Side-chain replacements in a minibinder against an arginine ADP-ribosyltransferase

The target is an NAD(P)(+)--arginine ADP-ribosyltransferase from Sar, or possibly one domain of it.

Target sequence: MLYTSNAIYKQLNTALRSEDRNKIKKYYPYLRLLFEALNRLPQQKRSLWRGIGVDLFDQYSVGSTITWWGVSSCTSDMQVAKNFMKGCGTACTFLTVNCKSAVDISKITFYGNEKESLLAPGTQLKVLNSSRKGKVAEITLEEVGRLVD

Starting minibinder sequence: GPDEPFRATADDRALTALVRIAMLRRSRGDSRLRRRIERLYAMFRAARTVGEIERWHREFSAAVERVAQ

Predicted structure:
Amino acid sequence: MLYTSNAIYKQLNTALRSEDRNKIKKYYPYLRLLFEALNRLPQQKRSLWRGIGVDLFDQYSVGSTITWWGVSSCTSDMQVAKNFMKGCGTACTFLTVNCKSAVDISKITFYGNEKESLLAPGTQLKVLNSSRKGKVAEITLEEVGRLVD
Amino acid sequence: GPDEPFRATADDRALTALVRIAMLRRSRGDSRLRRRIERLYAMFRAARTVGEIERWHREFSAAVERVAQ
Repeated sequence: MLYTSNAIYKQLNTALRSEDRNKIKKYYPYLRLLFEALNRLPQQKRSLWRGIGVDLFDQYSVGSTITWWGVSSCTSDMQVAKNFMKGCGTACTFLTVNCKSAVDISKITFYGNEKESLLAPGTQLKVLNSSRKGKVAEITLEEVGRLVD
Repeated sequence: GPDEPFRATADDRALTALVRIAMLRRSRGDSRLRRRIERLYAMFRAARTVGEIERWHREFSAAVERVAQ
């Protein structure tokens, strides 16, 4: 049984989403190194997919711009995201993300994560389309920018 | 407690790998620091309990602060 991860990812993303400067400040060294790595790796214009275990339909209105404050993991294999959706026991969201600056990390992990790409903290995404299919909200997003700093 | 099982998520692994790459870039020419960075990464990959990952987190964070200056 896993209780809490004391590795970085969950704590970092929680701090970023809190918008509490004091909580985020302790992660500045990590963020500096993280952005350095992401900015020096090849950035790709491509479609990616992501399954999320909550219903985002009402929060993601067509025409609006959403900011993903945390580090966001997406897959370049649509079937991986679809398989995640099969495991959802509740309403969930299937995202298609048209990216400009995705970073393919498949070659730099030693765990065989073959189809993973990341979007940097502060990525801004415009909602192009949103619909429901049963329990699944199907939403298409387009990267339009990044909140700098 | 510290003996409880721990398993890093895919996101934990990706973030740690990225930060490692930046640390290695900043430590070019410093073989002792590079060996320390690699030992910390091996510790991360080997951690199986909450206590082990918490020990790694403290040491890795200190190294990050030093390298990120």

All structures and binding effects described here are computed predictions, and none is an experimental finding.

The first design carries E4→A, in a binder loop where the glutamate has no steady contact with the target. The predicted verdict is neutral for binding, and the starting design remains the running best. Alanine makes no lasting contact either, so this position probably contributes little.

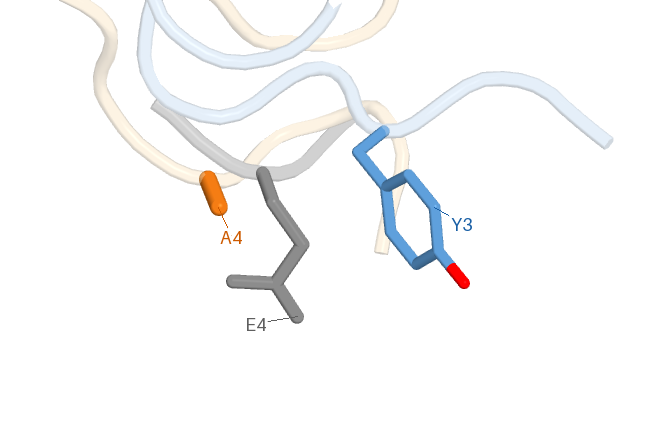
E4→A near target Y3, with the old side chain in gray, the new one in orange and the target in blue. In every panel, a dashed line is a polar contact in that particular model; only those that persist from model to model count as bonds in the text.

D12→E lengthens an acidic side chain in binder helix 1 that rests on target A7 and hydrogen-bonds to the backbone of target Y9. What this does, in the model, is improve binding, and the design becomes the running best. The glutamate packs against target N6 and Y9 and bonds to the N6 backbone, while binder D11 gains a hydrogen bond to Y9. The extra methylene may let the carboxylate fit this target loop more comfortably.

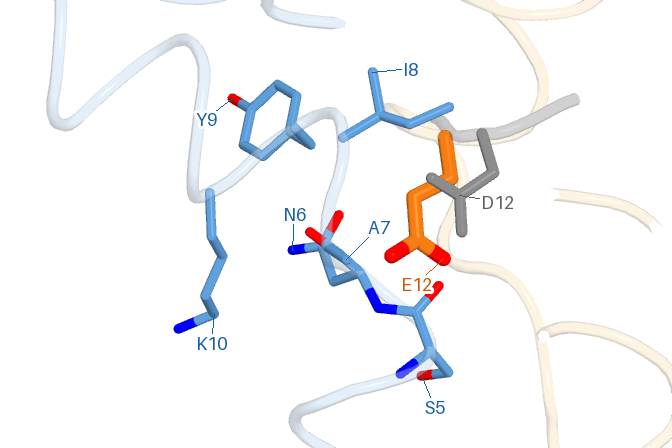
D12→E beside the target loop from S5 to K10.

V50→K puts a charge in helix 3, where the valine only grazes target T4. In a word, the prediction is neutral, and valine stays. The lysine finds no steady partner, as might be expected at the fringe of an interface.

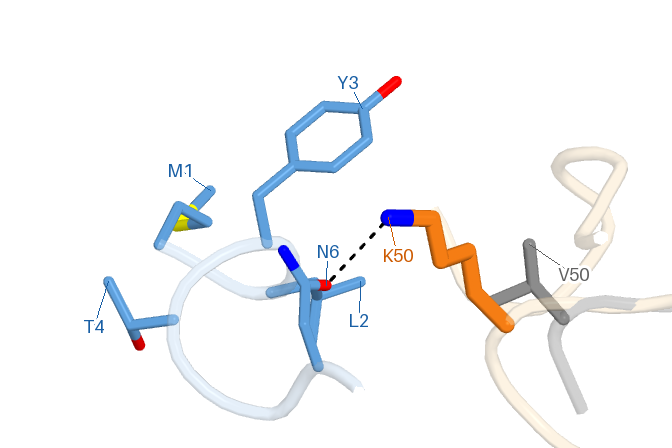
V50→K near target M1 to T4 and N6.

The next design combines L15→M, R26→M and A68→S. Binder L15 packs against target L34, R26 lies on target L33 and forms a salt bridge with E36, and A68 touches target P29 and L33. Computed binding is far weaker than for the running best. No reliable pose emerges, and although methionine cannot keep the salt bridge, the loss cannot be assigned to any one replacement.

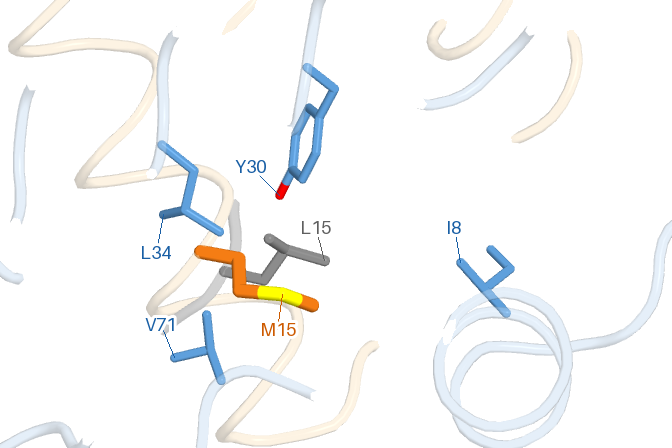
L15→M among target I8, Y30, L34 and V71.

R13→H, R25→F and V64→F also come together. Binder R13 brushes target Y111, R25 lies against the like-charged target R40, and V64 nestles among target P29, Y30 and L33. For predicted binding, the set is very harmful. The model cannot place the binder with confidence; a phenyl ring may crowd the valine's site, but that replacement is not tested alone.

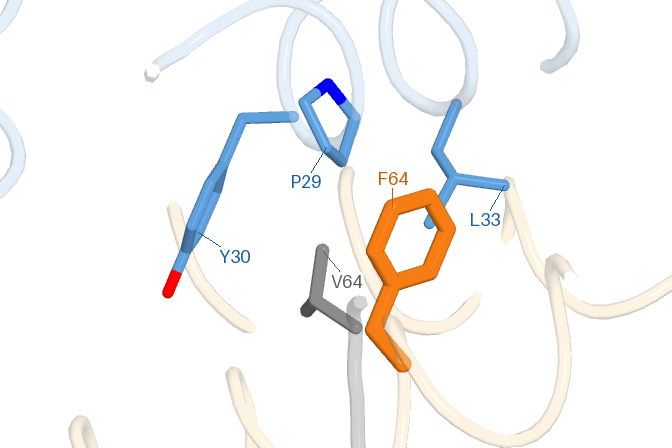
V64→F with target P29, Y30 and L33, the variant laid onto the earlier design's pose.

R45→Y changes a helix 2 arginine that leans on target F110. The computed verdict is again neutral, so arginine is kept. Tyrosine preserves the contact, but the pose shifts: binder D11 loses its salt bridge to target R50, and E12 its bond to the N6 backbone, while binder L15 and V19 gain packing on target Y9 and Y30, respectively. These changes may roughly cancel.

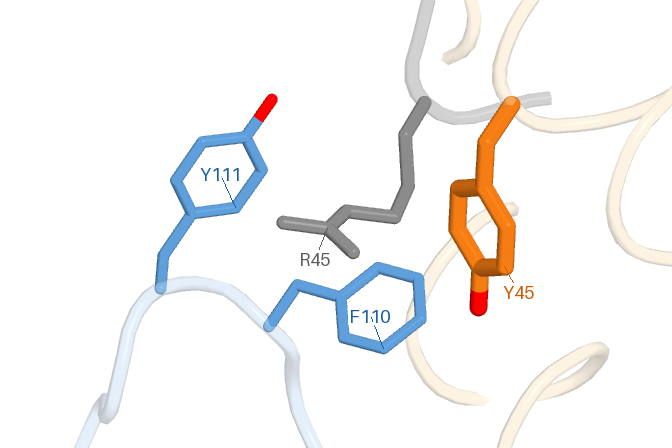
R45→Y beside target F110 and Y111.

A22→Y enlarges a helix 1 alanine that sits against target L33. Its effect is to reduce predicted binding sharply. With no dependable pose, the cause must be inferred: the helices probably approach too closely here to admit an aromatic ring.

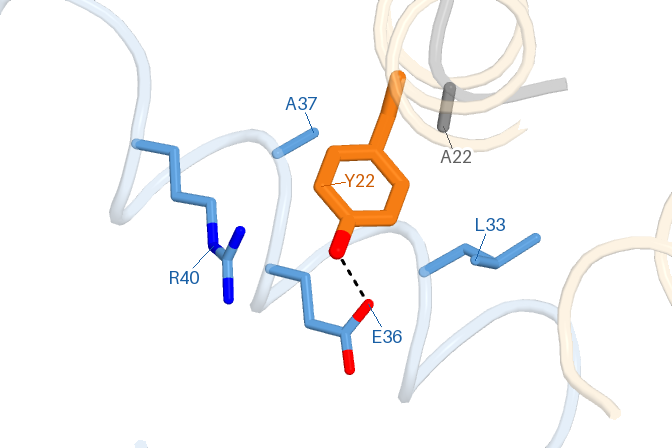
A22→Y facing target L33, E36, A37 and R40.

L18→G removes a binder side chain that fills a hydrophobic patch formed by target L34, A37, L38 and I108. Summed up, the prediction is much worse. The complex is no longer modelled convincingly, presumably because glycine leaves the patch empty and also favors a helix less.

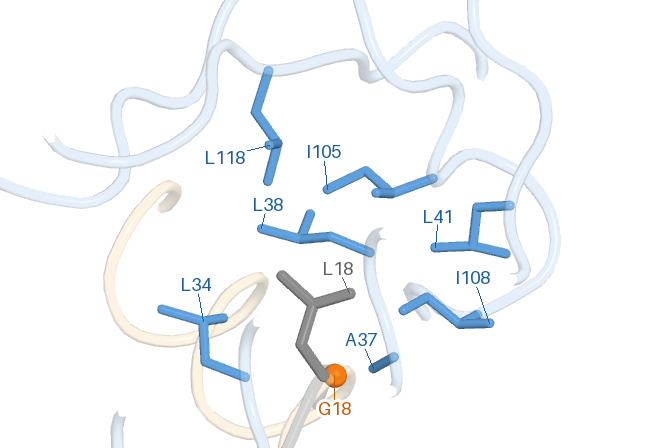
L18→G near target L34, A37, L38 and I108, the variant laid onto the earlier design's pose.

L18→W places a much larger group against the same patch. The calculation gives far weaker binding. The pose is again uncertain, which suggests that hydrophobicity is insufficient when the side chain exceeds the available space.

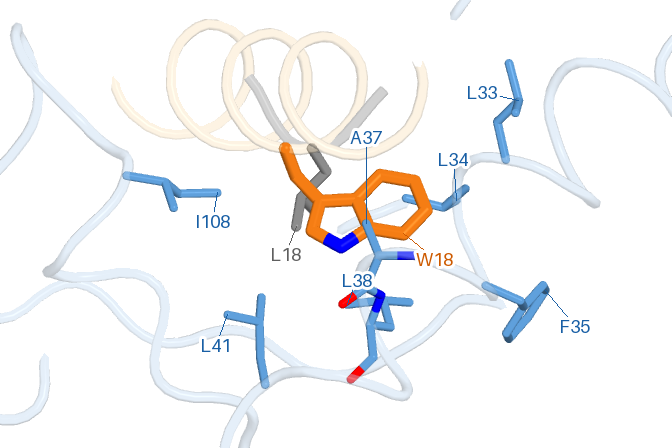
L18→W near target L34, A37, L38 and I108, the variant laid onto the earlier design's pose.

E12→I exchanges the glutamate that touches target N6 and Y9 for a branched hydrocarbon. This is harmful to predicted binding, and glutamate stays. Isoleucine retains the packing but cannot bond to the N6 backbone, and the bond from binder D11 to target Y9 also disappears. Taken with the original aspartate, this suggests that both reach and polarity help here.

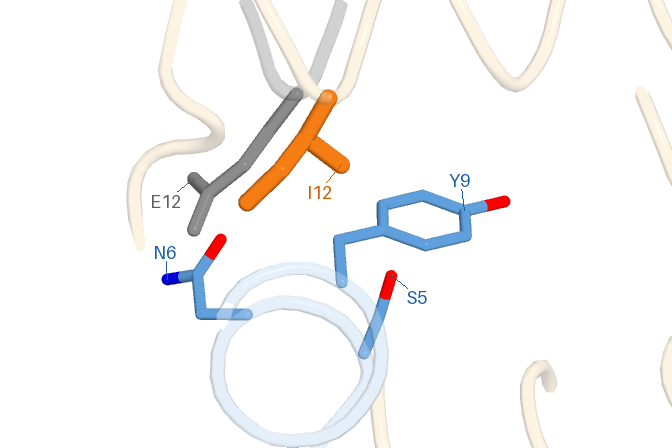
E12→I beside target S5, N6 and Y9.

L18→S offers a small polar group in place of the leucine on target L34, A37, L38 and I108. The modelled verdict is strongly destabilizing for binding. No credible pose results. Since glycine, tryptophan and serine all fare badly, the patch appears to need a nonpolar side chain of about leucine's size.

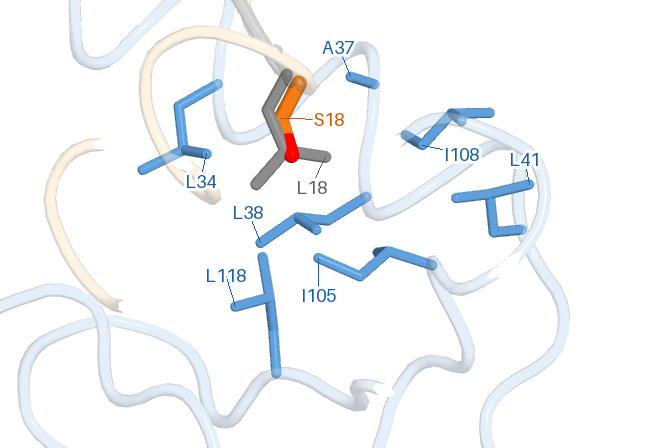
L18→S among target residues including L34, A37, L38 and I108.

L15→S makes the same chemical change one helical turn earlier, where the binder leucine touches target L34. What it does is boost predicted binding, giving a new running best. The serine packs against target Y9 and hydrogen-bonds to Y30, which loses its bond to binder S61. Binder V19 now reaches target Y30 and L34, so a smaller residue may let the helix settle while its neighbor takes over the hydrophobic contact.

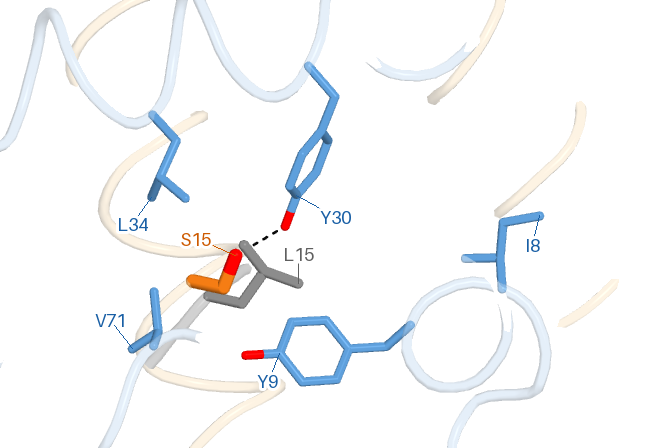
L15→S among target I8, Y9, Y30, L34 and V71.

Q69→S shortens the binder's C-terminal residue, which has no persistent target contact. The predicted effect is best described as neutral, and the replacement is not retained. Serine likewise stays free of the target, which probably explains the indifference.

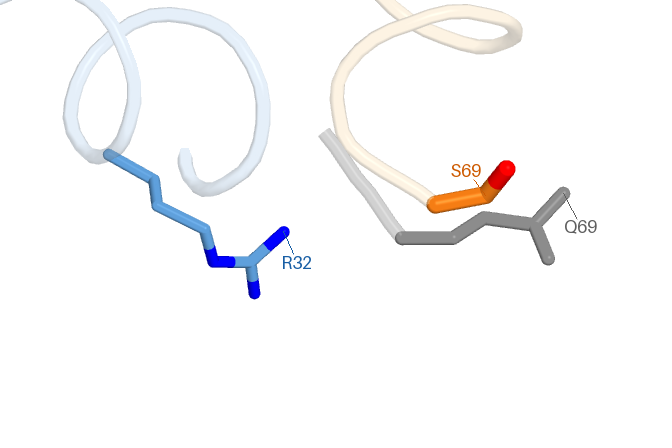
Q69→S near target R32.

Another design joins E12→R, R25→M and Y41→W. In the running best, binder E12 rests on target S5 and Y9, R25 on target R40, and Y41 on target F110. Computed binding is much weaker. There is no trustworthy pose in which to separate the charge reversal at position 12 from the other changes.

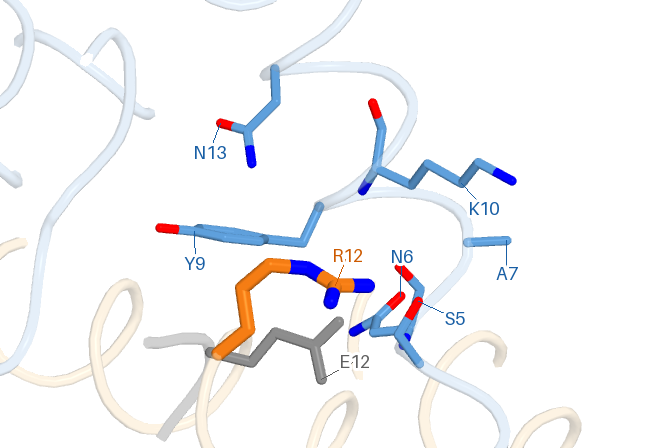
E12→R near target S5, N6 and Y9, the variant laid onto the earlier design's pose.

R13→S trims a binder arginine that lies against target Y111. For predicted binding, this is inconsequential, and the running best is unchanged. Serine loses the contact, implying that it is worth little.

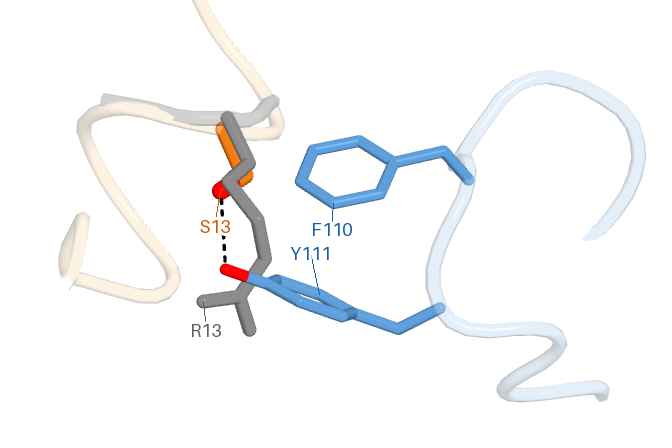
R13→S near target F110 and Y111.

E12→F, R25→M and E65→D alter binder residues that touch, respectively, target S5 and Y9, target R40 and target P29. The predicted verdict is severely destabilizing for binding. The binder's placement is unresolved. This design shares R25→M and the loss of E12 with an earlier combination that fares similarly, so neither can be singled out.

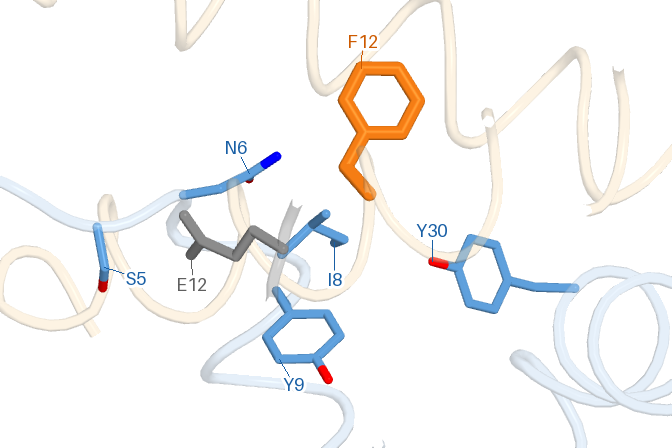
E12→F near target S5, N6, I8, Y9 and Y30, the variant laid onto the earlier design's pose.

A17→M, R25→E and E65→R are applied together. Binder A17 scarcely reaches target I108, R25 sits by the positive target R40, and E65 packs against target P29. Together they greatly reduce predicted binding. The pose shifts, with methionine on I108, the new glutamate in a salt bridge with R40, and the new arginine off P29. These contacts do not explain so large a loss, but they show that a salt bridge need not signal a better design.

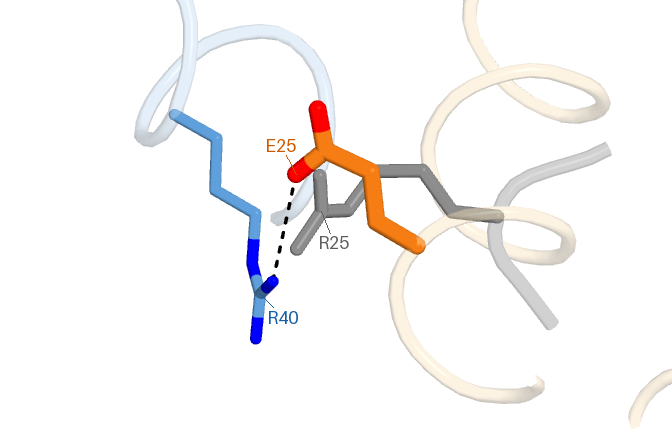
R25→E opposite target R40.

R25→E next accompanies I21→S and A62→D. Besides the R25 contact with target R40, binder I21 lightly touches target I108, and A62 has no steady partner. In a word, the prediction is better, and this design becomes the running best. S21 packs against I108, D62 remains free, and E25 rests on R40 without a steady salt bridge, while binder F6 and E12 gain contact with target I8. Relief of charge repulsion is a plausible contribution, but R25→E appears in both a large loss and a gain, so credit belongs to the combination.

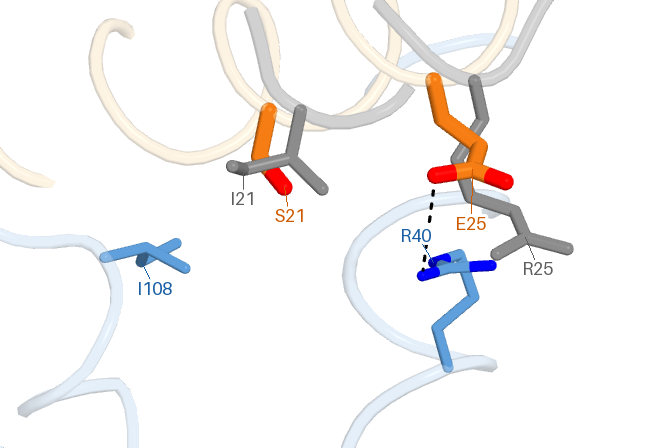
R25→E and I21→S with target R40 and I108.

A10→Y, R26→V and V64→I form a further combination. Binder A10 skims target S73 and E116, R26 pairs with target E36 and covers L33, and V64 contacts target P29, Y30 and L33. Computed binding is far weaker, and the set is discarded. The binder adopts a different pose, with V26 on target R40 and L41, I64 on target L33, E36, A37 and R40, and Y10 just reaching target A7 and I8. Losing the E36 salt bridge may contribute, though no replacement is isolated.

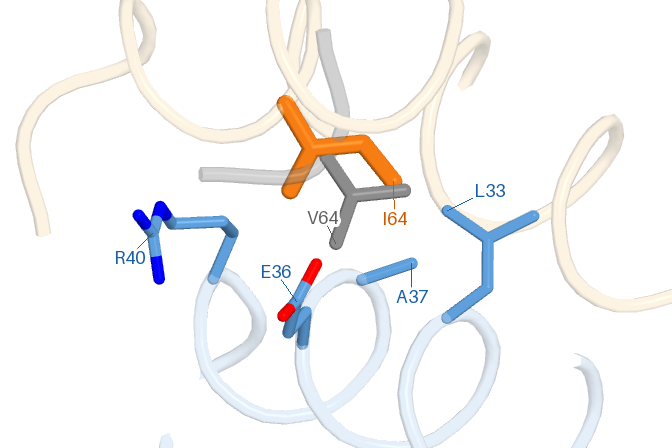
V64→I with target L33, E36, A37 and R40, the old binder laid onto the new pose.

The best design overall carries D12→E, L15→S, I21→S, R25→E and A62→D. It is predicted to bind far better than the starting design, with a confidently modelled interface.

Final minibinder sequence: GPDEPFRATADERASTALVRSAMLERSRGDSRLRRRIERLYAMFRAARTVGEIERWHREFSDAVERVAQ

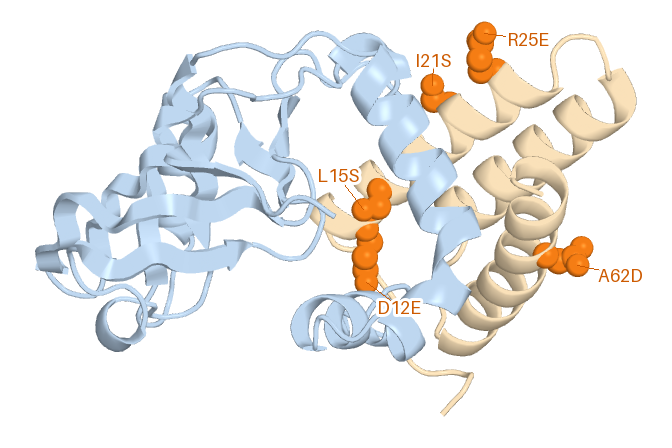
The final complex, with the target in pale blue, the binder in pale orange and the side chains that differ from the start as orange spheres.

The predictions favor a binder that fits closely against the target's hydrophobic helical face. Position 18 needs a leucine-sized nonpolar side chain for target L34, A37, L38 and I108, and position 22 appears to need a small one against L33. Binder V19, M23, F60, V64 and A68 extend the packing over target P29, Y30, L33 and L34, while Y41 and R45 cover target F110.

Around this core, the model prefers glutamate at position 12 and serine at position 15, both beside target Y9, although their hydrogen bonds vary between designs. The best design also pairs binder D11 with target R50 and binder R26 with target E36, and places E25 by target R40, a choice supported only in combination with S21 and D62. Positions 4, 13, 45, 50 and 69 tolerate the replacements tried. The clearest things to avoid are emptying or overfilling position 18, adding an aromatic ring at 22, and giving up the polar side chain at 12.